# A nanobody against methylated-DNA--protein-cysteine methyltransferase

The nanobody covered a patch of helices and adjoining loops on methylated-DNA--protein-cysteine methyltransferase, a DNA repair protein from Oscillospiraceae. All structures were predicted, and every binding outcome was inferred from them without measurement.

Target sequence: MEFHQKIYELVRRIPYGKVSSYGQLAVLAGRPGAARAVGHAMRVCRDPSIPCHRVVHQDGSTTASFDAIERHTQQRLLEAEGVLFSSDHKVIMSQFQWRPEIS

Starting nanobody: EVQLQASGGGLVQAGGSLRLSCAASGRTSRLYETAWFRQAPGKEREFVTAINLRDGSTSYTDSVKGRFTISRDNAKNTVYLEMNSLKPEDTAVYYCATTIVAAGPYVGNEKLYLYWGQGTQVTVSS

This is the structural model for those sequences.
Amino acid sequence: MEFHQKIYELVRRIPYGKVSSYGQLAVLAGRPGAARAVGHAMRVCRDPSIPCHRVVHQDGSTTASFDAIERHTQQRLLEAEGVLFSSDHKVIMSQFQWRPEIS
Amino acid sequence: EVQLQASGGGLVQAGGSLRLSCAASGRTSRLYETAWFRQAPGKEREFVTAINLRDGSTSYTDSVKGRFTISRDNAKNTVYLEMNSLKPEDTAVYYCATTIVAAGPYVGNEKLYLYWGQGTQVTVSS
């Protein structure tokens, strides 16, 4: 399975109202340290059924590709799902970061 | 940077039909789901129906099932609402709204819809 396809399958598993980060997805895909490659996969994604809005930076900040659409678009979409943001516009990662079952 | 134009409203007798249109312009390539909401005087805005622009799947609120049909013409970036067997309680301003993400079971959550039309009045007389 190609790396981009692996990343998209992982993103589909992020539950409604939860988020993941580029680094977390890289680890889950078996390539720790490949967060830039994950970011590229997100930027070139053309399938809107993949919930790319649920992927944020490790510190909870929103991504440039959504903010380029309109200011705060990703935050609006995540808040609609019940995700809380700090006063500096970062997801409260301790509460909302996805914790997939470890096997 | 997406604009929606809702049209097709009007005055109709109970039992009659109307067809509403929602035409999208601007950066439409990322649009994923479009919904109709309605607001009757003195009431909160409520979900009516939605369509997934990629696979054509639809959702309807119970009070309109069997009477209303949502459809799409992706080549024209337009979504339609065919309203049949209209009742006075269908009287409302009808708004179309669209978003770039899958709503799934949350199609009725207005906050998921990024872009909204100005609405079109539907009045059903008894």

Numbering ran sequentially along each chain, without an antibody scheme. Residues marked "target" belonged to the methyltransferase, and all others to the nanobody. Each variant was built on and compared with the baseline, the best design up to that point.

## The helical face and its neighboring loops

The first variant combined V101E and L114V in CDR3, where V101 had rested against target H53 and L77, and L114 against target L77. Following these replacements, the complex showed severely impaired predicted binding. No reliable pose emerged, possibly because a charge had entered a largely nonpolar contact while a neighboring side chain was shortened.

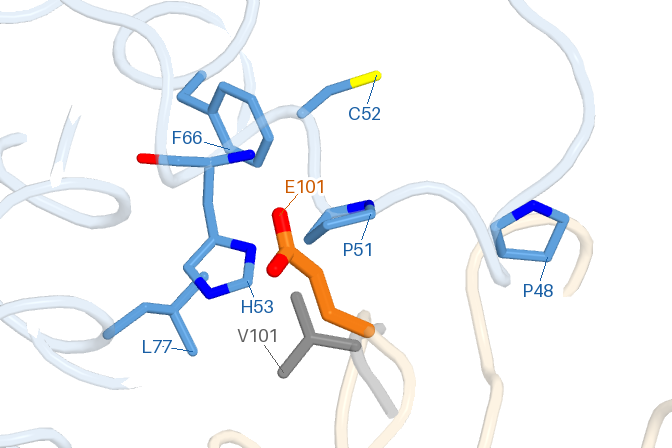
V101E overlaid on the earlier pose near target H53, F66 and L77, with the old side chain gray, the new one orange and target residues blue. The close-ups each come from a single predicted structure, whose polar contacts are dashed; the text goes by what most predictions agree on, which may be fewer bonds.

R54S, Y106L and L112V came next. R54 in CDR2 had formed a salt bridge with target D47 and touched target P48, while Y106 met target Y16 and L112 met target A80. The variant was dropped, being predicted to bind worse. S54 had no steady partner and V112 only grazed the surface, although L106 reached target Y16, A80 and E81, and P105 picked up target Y16. No single replacement could be blamed.

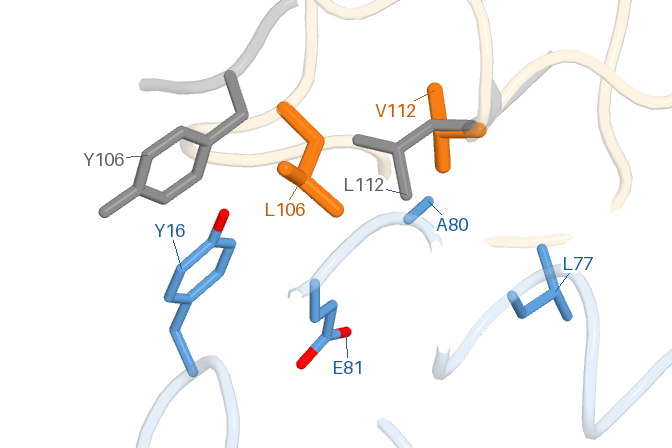
Y106L and L112V beside target Y16, L77, A80 and E81.

I100V, N109I and K111Y altered an isoleucine lying against target F66 and L77, an asparagine hydrogen-bonded to the backbone of target A80, and a lysine touching that same alanine. With these replacements, modelled binding came out far weaker than for the baseline. The nanobody could not be placed confidently, perhaps reflecting both reduced packing and isoleucine's lack of a hydrogen-bonding side chain.

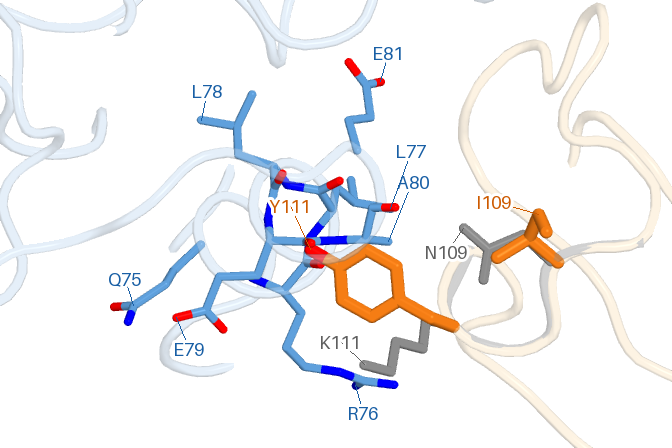
K111Y and N109I overlaid on the earlier pose along target Q75 to E81.

R27L, R30I and Y32A changed CDR1. R27 had no steady partner, R30 touched target I69, and Y32 lay against target P48 and S49. Following these replacements, predicted binding improved, and all three entered the baseline. L27 remained unengaged, I30 kept target I69, A32 kept only target P48, and R54 added packing against target D47. Less bulk at position 32 may have eased the fit, though its share was not isolated.

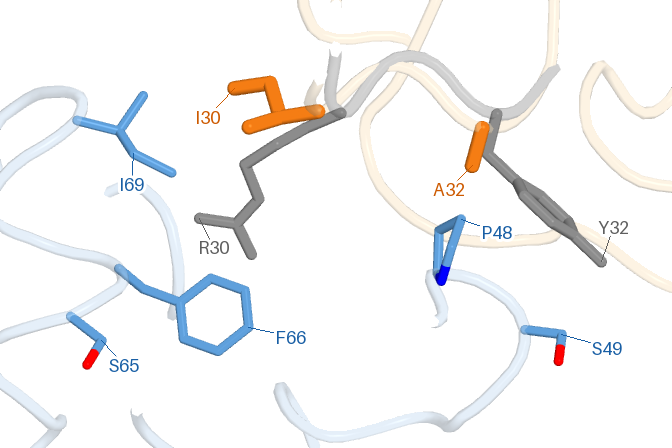
R30I and Y32A near target P48, S49 and I69.

## Around target Y16, A80 and P51

N109R replaced an asparagine that now hydrogen-bonded to both target Y16 and the backbone of target A80. The variant was dropped, with far worse computed binding. It gave no dependable pose, suggesting that the long arginine could not reproduce the geometry of the compact amide.

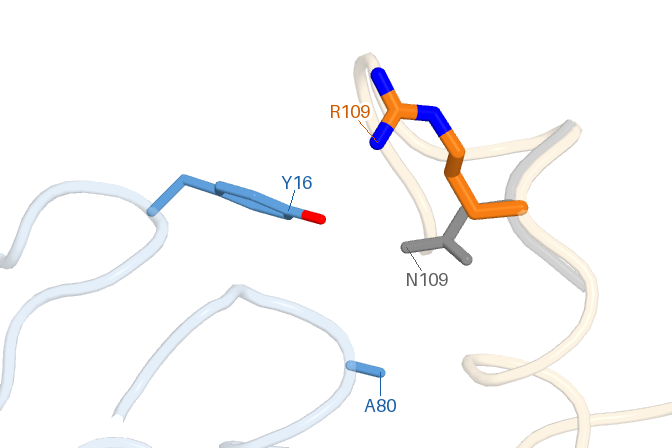
N109R overlaid on the earlier pose beside target Y16 and A80.

A102P and A103V replaced one alanine that skimmed target P48 and S49 and another with no lasting contact. With this pair, predicted binding came out stronger, and both were carried forward. P102 settled against target S49, I50 and P51, while V103 stayed unengaged. Proline plausibly added packing and stiffened CDR3, but an indirect contribution from valine remained possible.

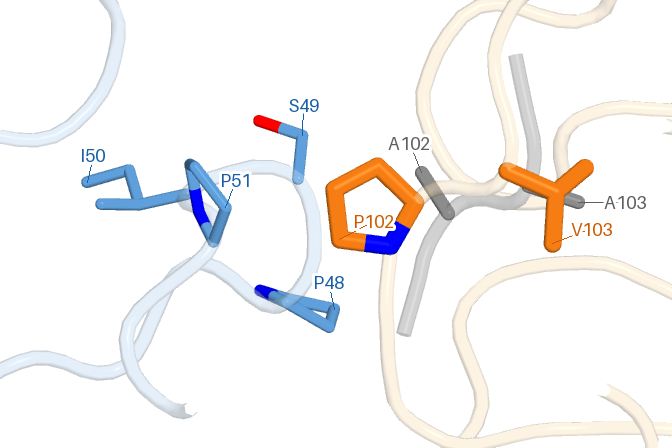
A102P and A103V beside target P48, S49, I50 and P51.

P102K, N109K and K111F changed that proline, the hydrogen-bonding asparagine and the lysine on target A80. Following these replacements, modelled binding was greatly impaired. The pose was uncertain, and flexible, charged lysines may have been poor substitutes for two compact residues.

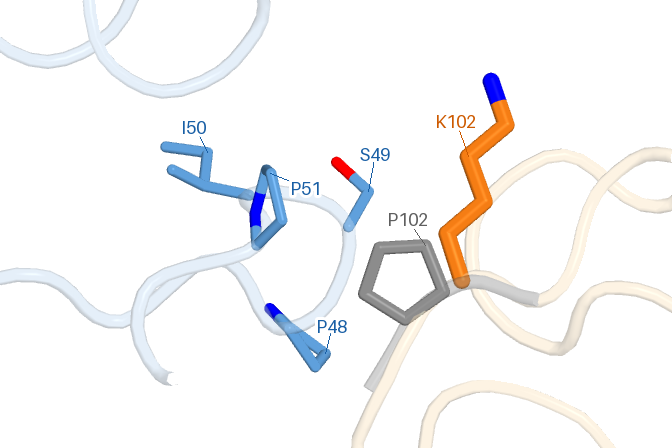
P102K overlaid on the earlier pose near target S49, I50 and P51.

I30G removed a side chain that by then only brushed target P48 and I69, while N109R again replaced the partner of target Y16 and A80. This variant was discarded, as it was expected to bind far worse. No convincing pose formed. N109R had done the same alone, so the effect of glycine could not be judged.

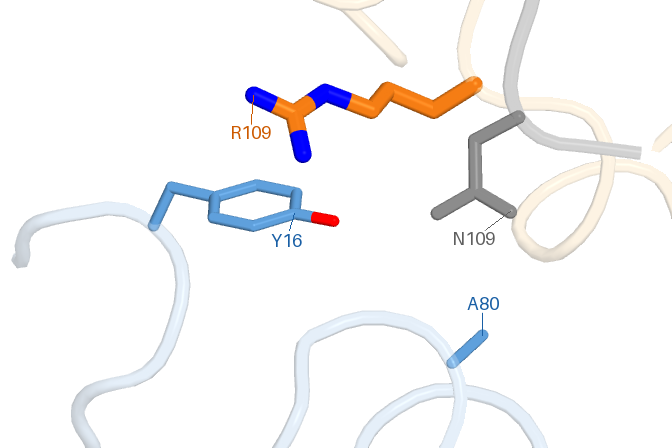
N109R near target Y16 and A80.

T99L, P102W and L114I followed. T99 had grazed target L77, P102 had covered target S49 to P51, and L114 had leaned on target R76 and L77. With these replacements, computed binding came out much weaker than for the baseline. Placement became unreliable. Tryptophan may have crowded the target loop, although either other change could have contributed.

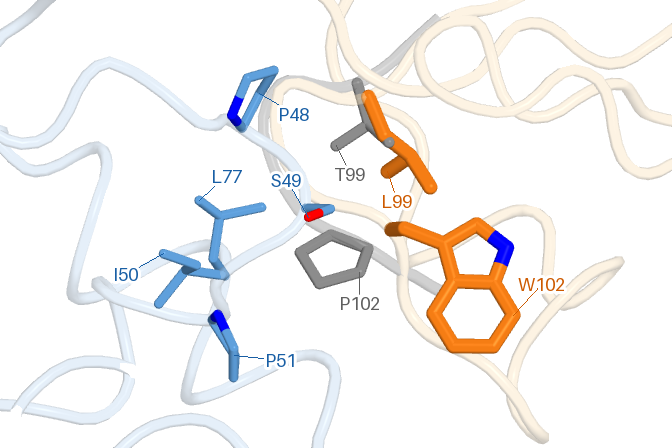
P102W and T99L overlaid on the earlier pose near target P48 to P51 and L77.

## The target P48 loop and adjacent helices

A32M lengthened the side chain resting on target P48. Following this replacement, predicted binding was sharply impaired, and alanine stayed. M32 still touched target P48, so the contacts did not explain the loss. A preference for a small residue here would also fit the earlier result involving Y32A.

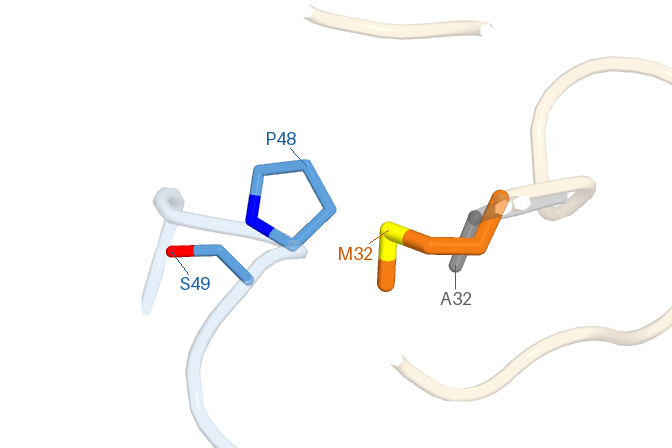
A32M beside target P48 and S49.

V101A, P102Y and Y115H altered the valine on target H53 and L77, the proline on target S49 to P51, and a tyrosine just reaching target I69. The variant was dropped for far worse modelled binding. It lacked a trustworthy pose, perhaps because shrinking one residue and enlarging its neighbor spoiled the fit of CDR3.

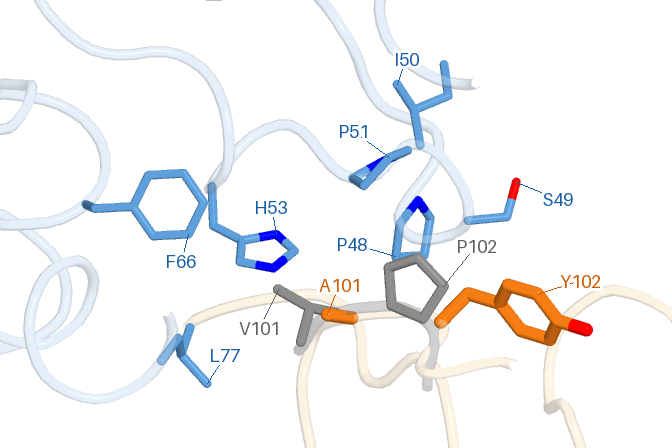
P102Y and V101A overlaid on the earlier pose near target P51, H53, F66 and L77.

R54S, this time alone, removed the arginine that formed a salt bridge with target D47. With serine, predicted binding came out stronger, and the variant became the baseline. S54 only brushed target P48, so the contacts offered no clear explanation. The bridge may not have repaid the cost of desolvating and ordering arginine. The earlier loss with R54S now seemed more attributable to Y106L or L112V, although the baseline had since changed.

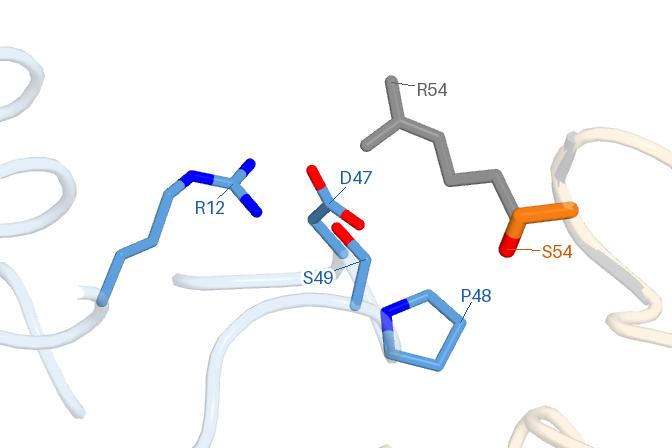
R54S near target R12, D47, P48 and S49.

A32W and S54L enlarged two small residues, the first resting on target P48 and the second just reaching it. Following these replacements, the complex showed heavily impaired computed binding. No secure pose remained, consistent with crowding at this loop.

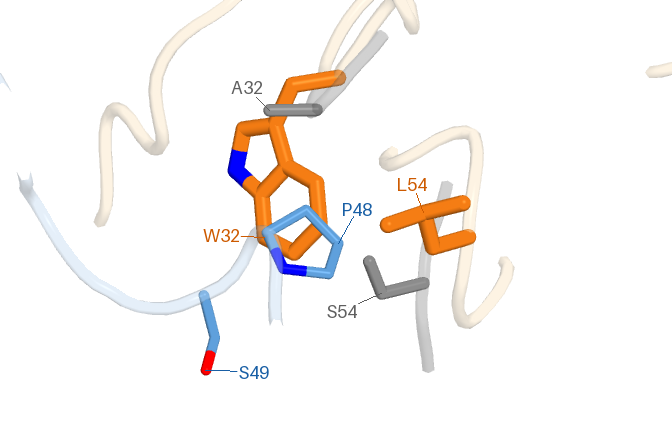
A32W and S54L beside target P48 and S49.

I30L, V101Y and L114Q came together. I30 now lay against target R46 and P48, V101 against target H53, F66 and L77, and L114 against target R76 and L77. The variant was set aside, being predicted to bind far worse. Its pose was unresolved. An oversized ring and a polar amide could each have disturbed the packing around target L77.

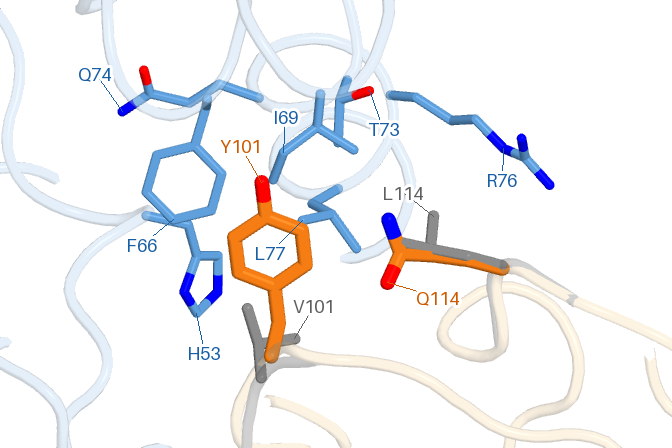
V101Y and L114Q overlaid on the earlier pose near target H53, F66, R76 and L77.

## The edges of the interface

L31A, N109D and K111R changed a leucine grazing target P48, the asparagine bonded to target Y16 and A80, and the lysine against target A80. With these replacements, modelled binding came out far weaker than for the baseline. No pose was credible. Aspartate matches asparagine in size but cannot normally donate a side-chain hydrogen bond, which offered one possible cause.

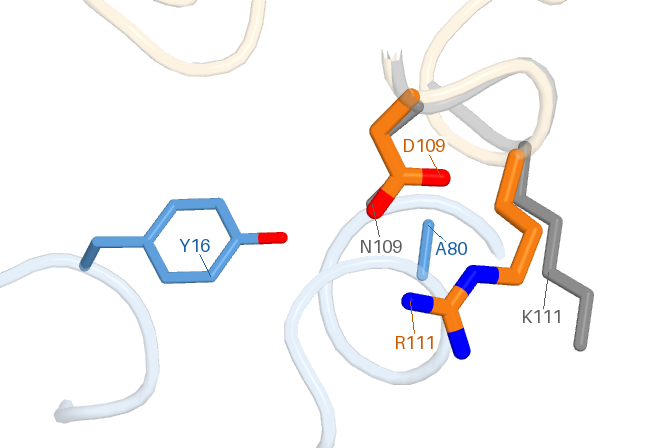
K111R and N109D overlaid on the earlier pose beside target Y16 and A80.

P102M, K111N and Y113Q replaced the proline on target S49 to P51, the lysine on target A80, and a tyrosine skimming target R76. Following these replacements, predicted binding fell steeply. The model could not place the nanobody reliably, possibly because CDR3 had lost proline's restraint.

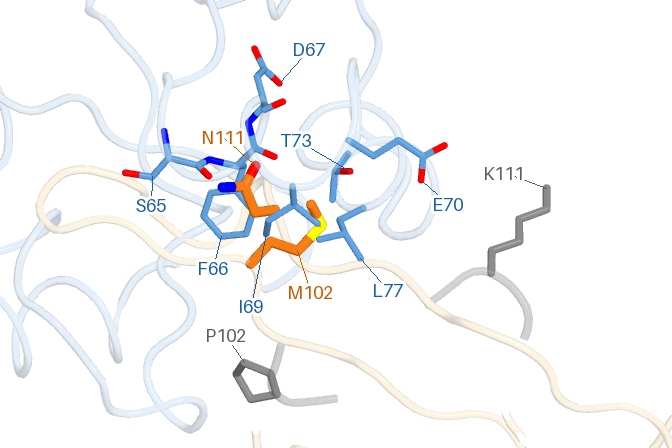
P102M and K111N overlaid on the earlier pose, with target F66, I69, T73 and L77.

N109V put a small nonpolar side chain where asparagine had bonded to target Y16 and A80. The variant was dropped, with worse expected binding. V109 made only glancing contact with both residues, suggesting that a compact side chain could fit but could not make up for the hydrogen bonds.

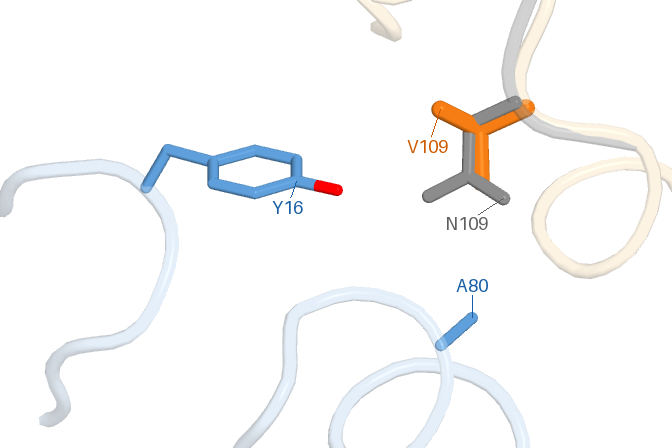
N109V beside target Y16 and A80.

I30R restored the original arginine where isoleucine had touched target R46 and P48. With this replacement, predicted binding came out about equal to the baseline, which kept I30. R30 lightly brushed target P48, F66 and I69. This tolerance suggested that the earlier CDR1 gain owed more to Y32A or R27L.

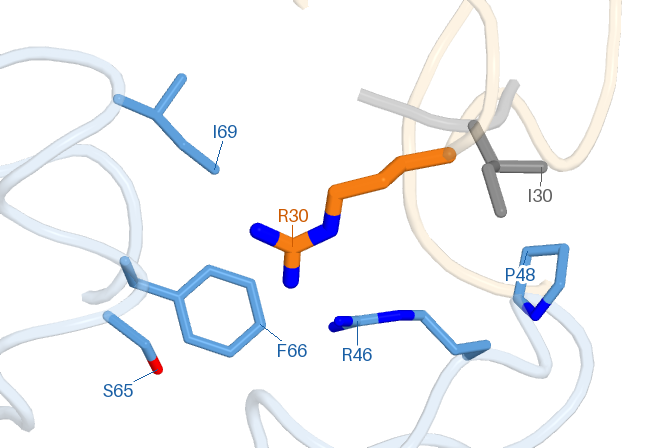
I30R near target R46, P48, F66 and I69.

## The whole interface

The best design carried R27L, R30I, Y32A, R54S, A102P and A103V. It had a confidently modelled interface and was predicted to bind far better than the starting nanobody.

Final nanobody: EVQLQASGGGLVQAGGSLRLSCAASGLTSILAETAWFRQAPGKEREFVTAINLSDGSTSYTDSVKGRFTISRDNAKNTVYLEMNSLKPEDTAVYYCATTIVPVGPYVGNEKLYLYWGQGTQVTVSS

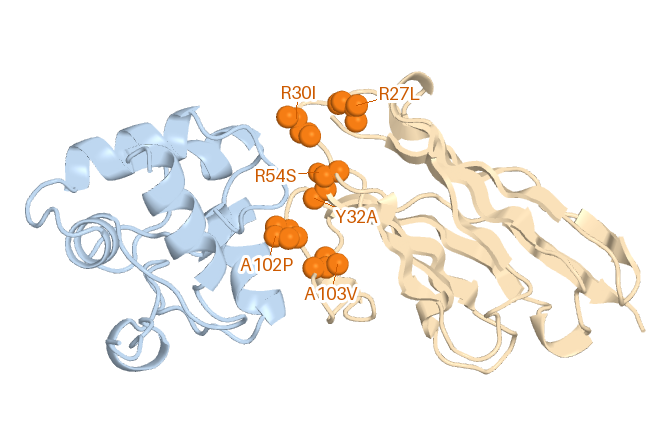
The final complex, with the target pale blue, the nanobody pale orange and side chains that differ from the start as orange spheres.

The predictions favored an interface carried by CDR3. Aliphatic I100, V101 and L114 covered the patch formed by target H53, F66, R76 and L77, and proline at 102 fitted against target S49 to P51. Asparagine at 109 supplied hydrogen bonds to target Y16 and the backbone of target A80, with Y106, K111 and L112 packing around the same pair. Single replacements supported the preference for N109, whereas the other CDR3 preferences rested on combined changes.

Beside target P48, the predictions favored small residues, alanine at 32 and serine at 54, even at the cost of a salt bridge, while position 30 accepted isoleucine or arginine. They argued against bulk at 32 and against losing the amide at 109. Less directly, they also disfavored charging or resizing V101 and exchanging P102 for a long or aromatic side chain.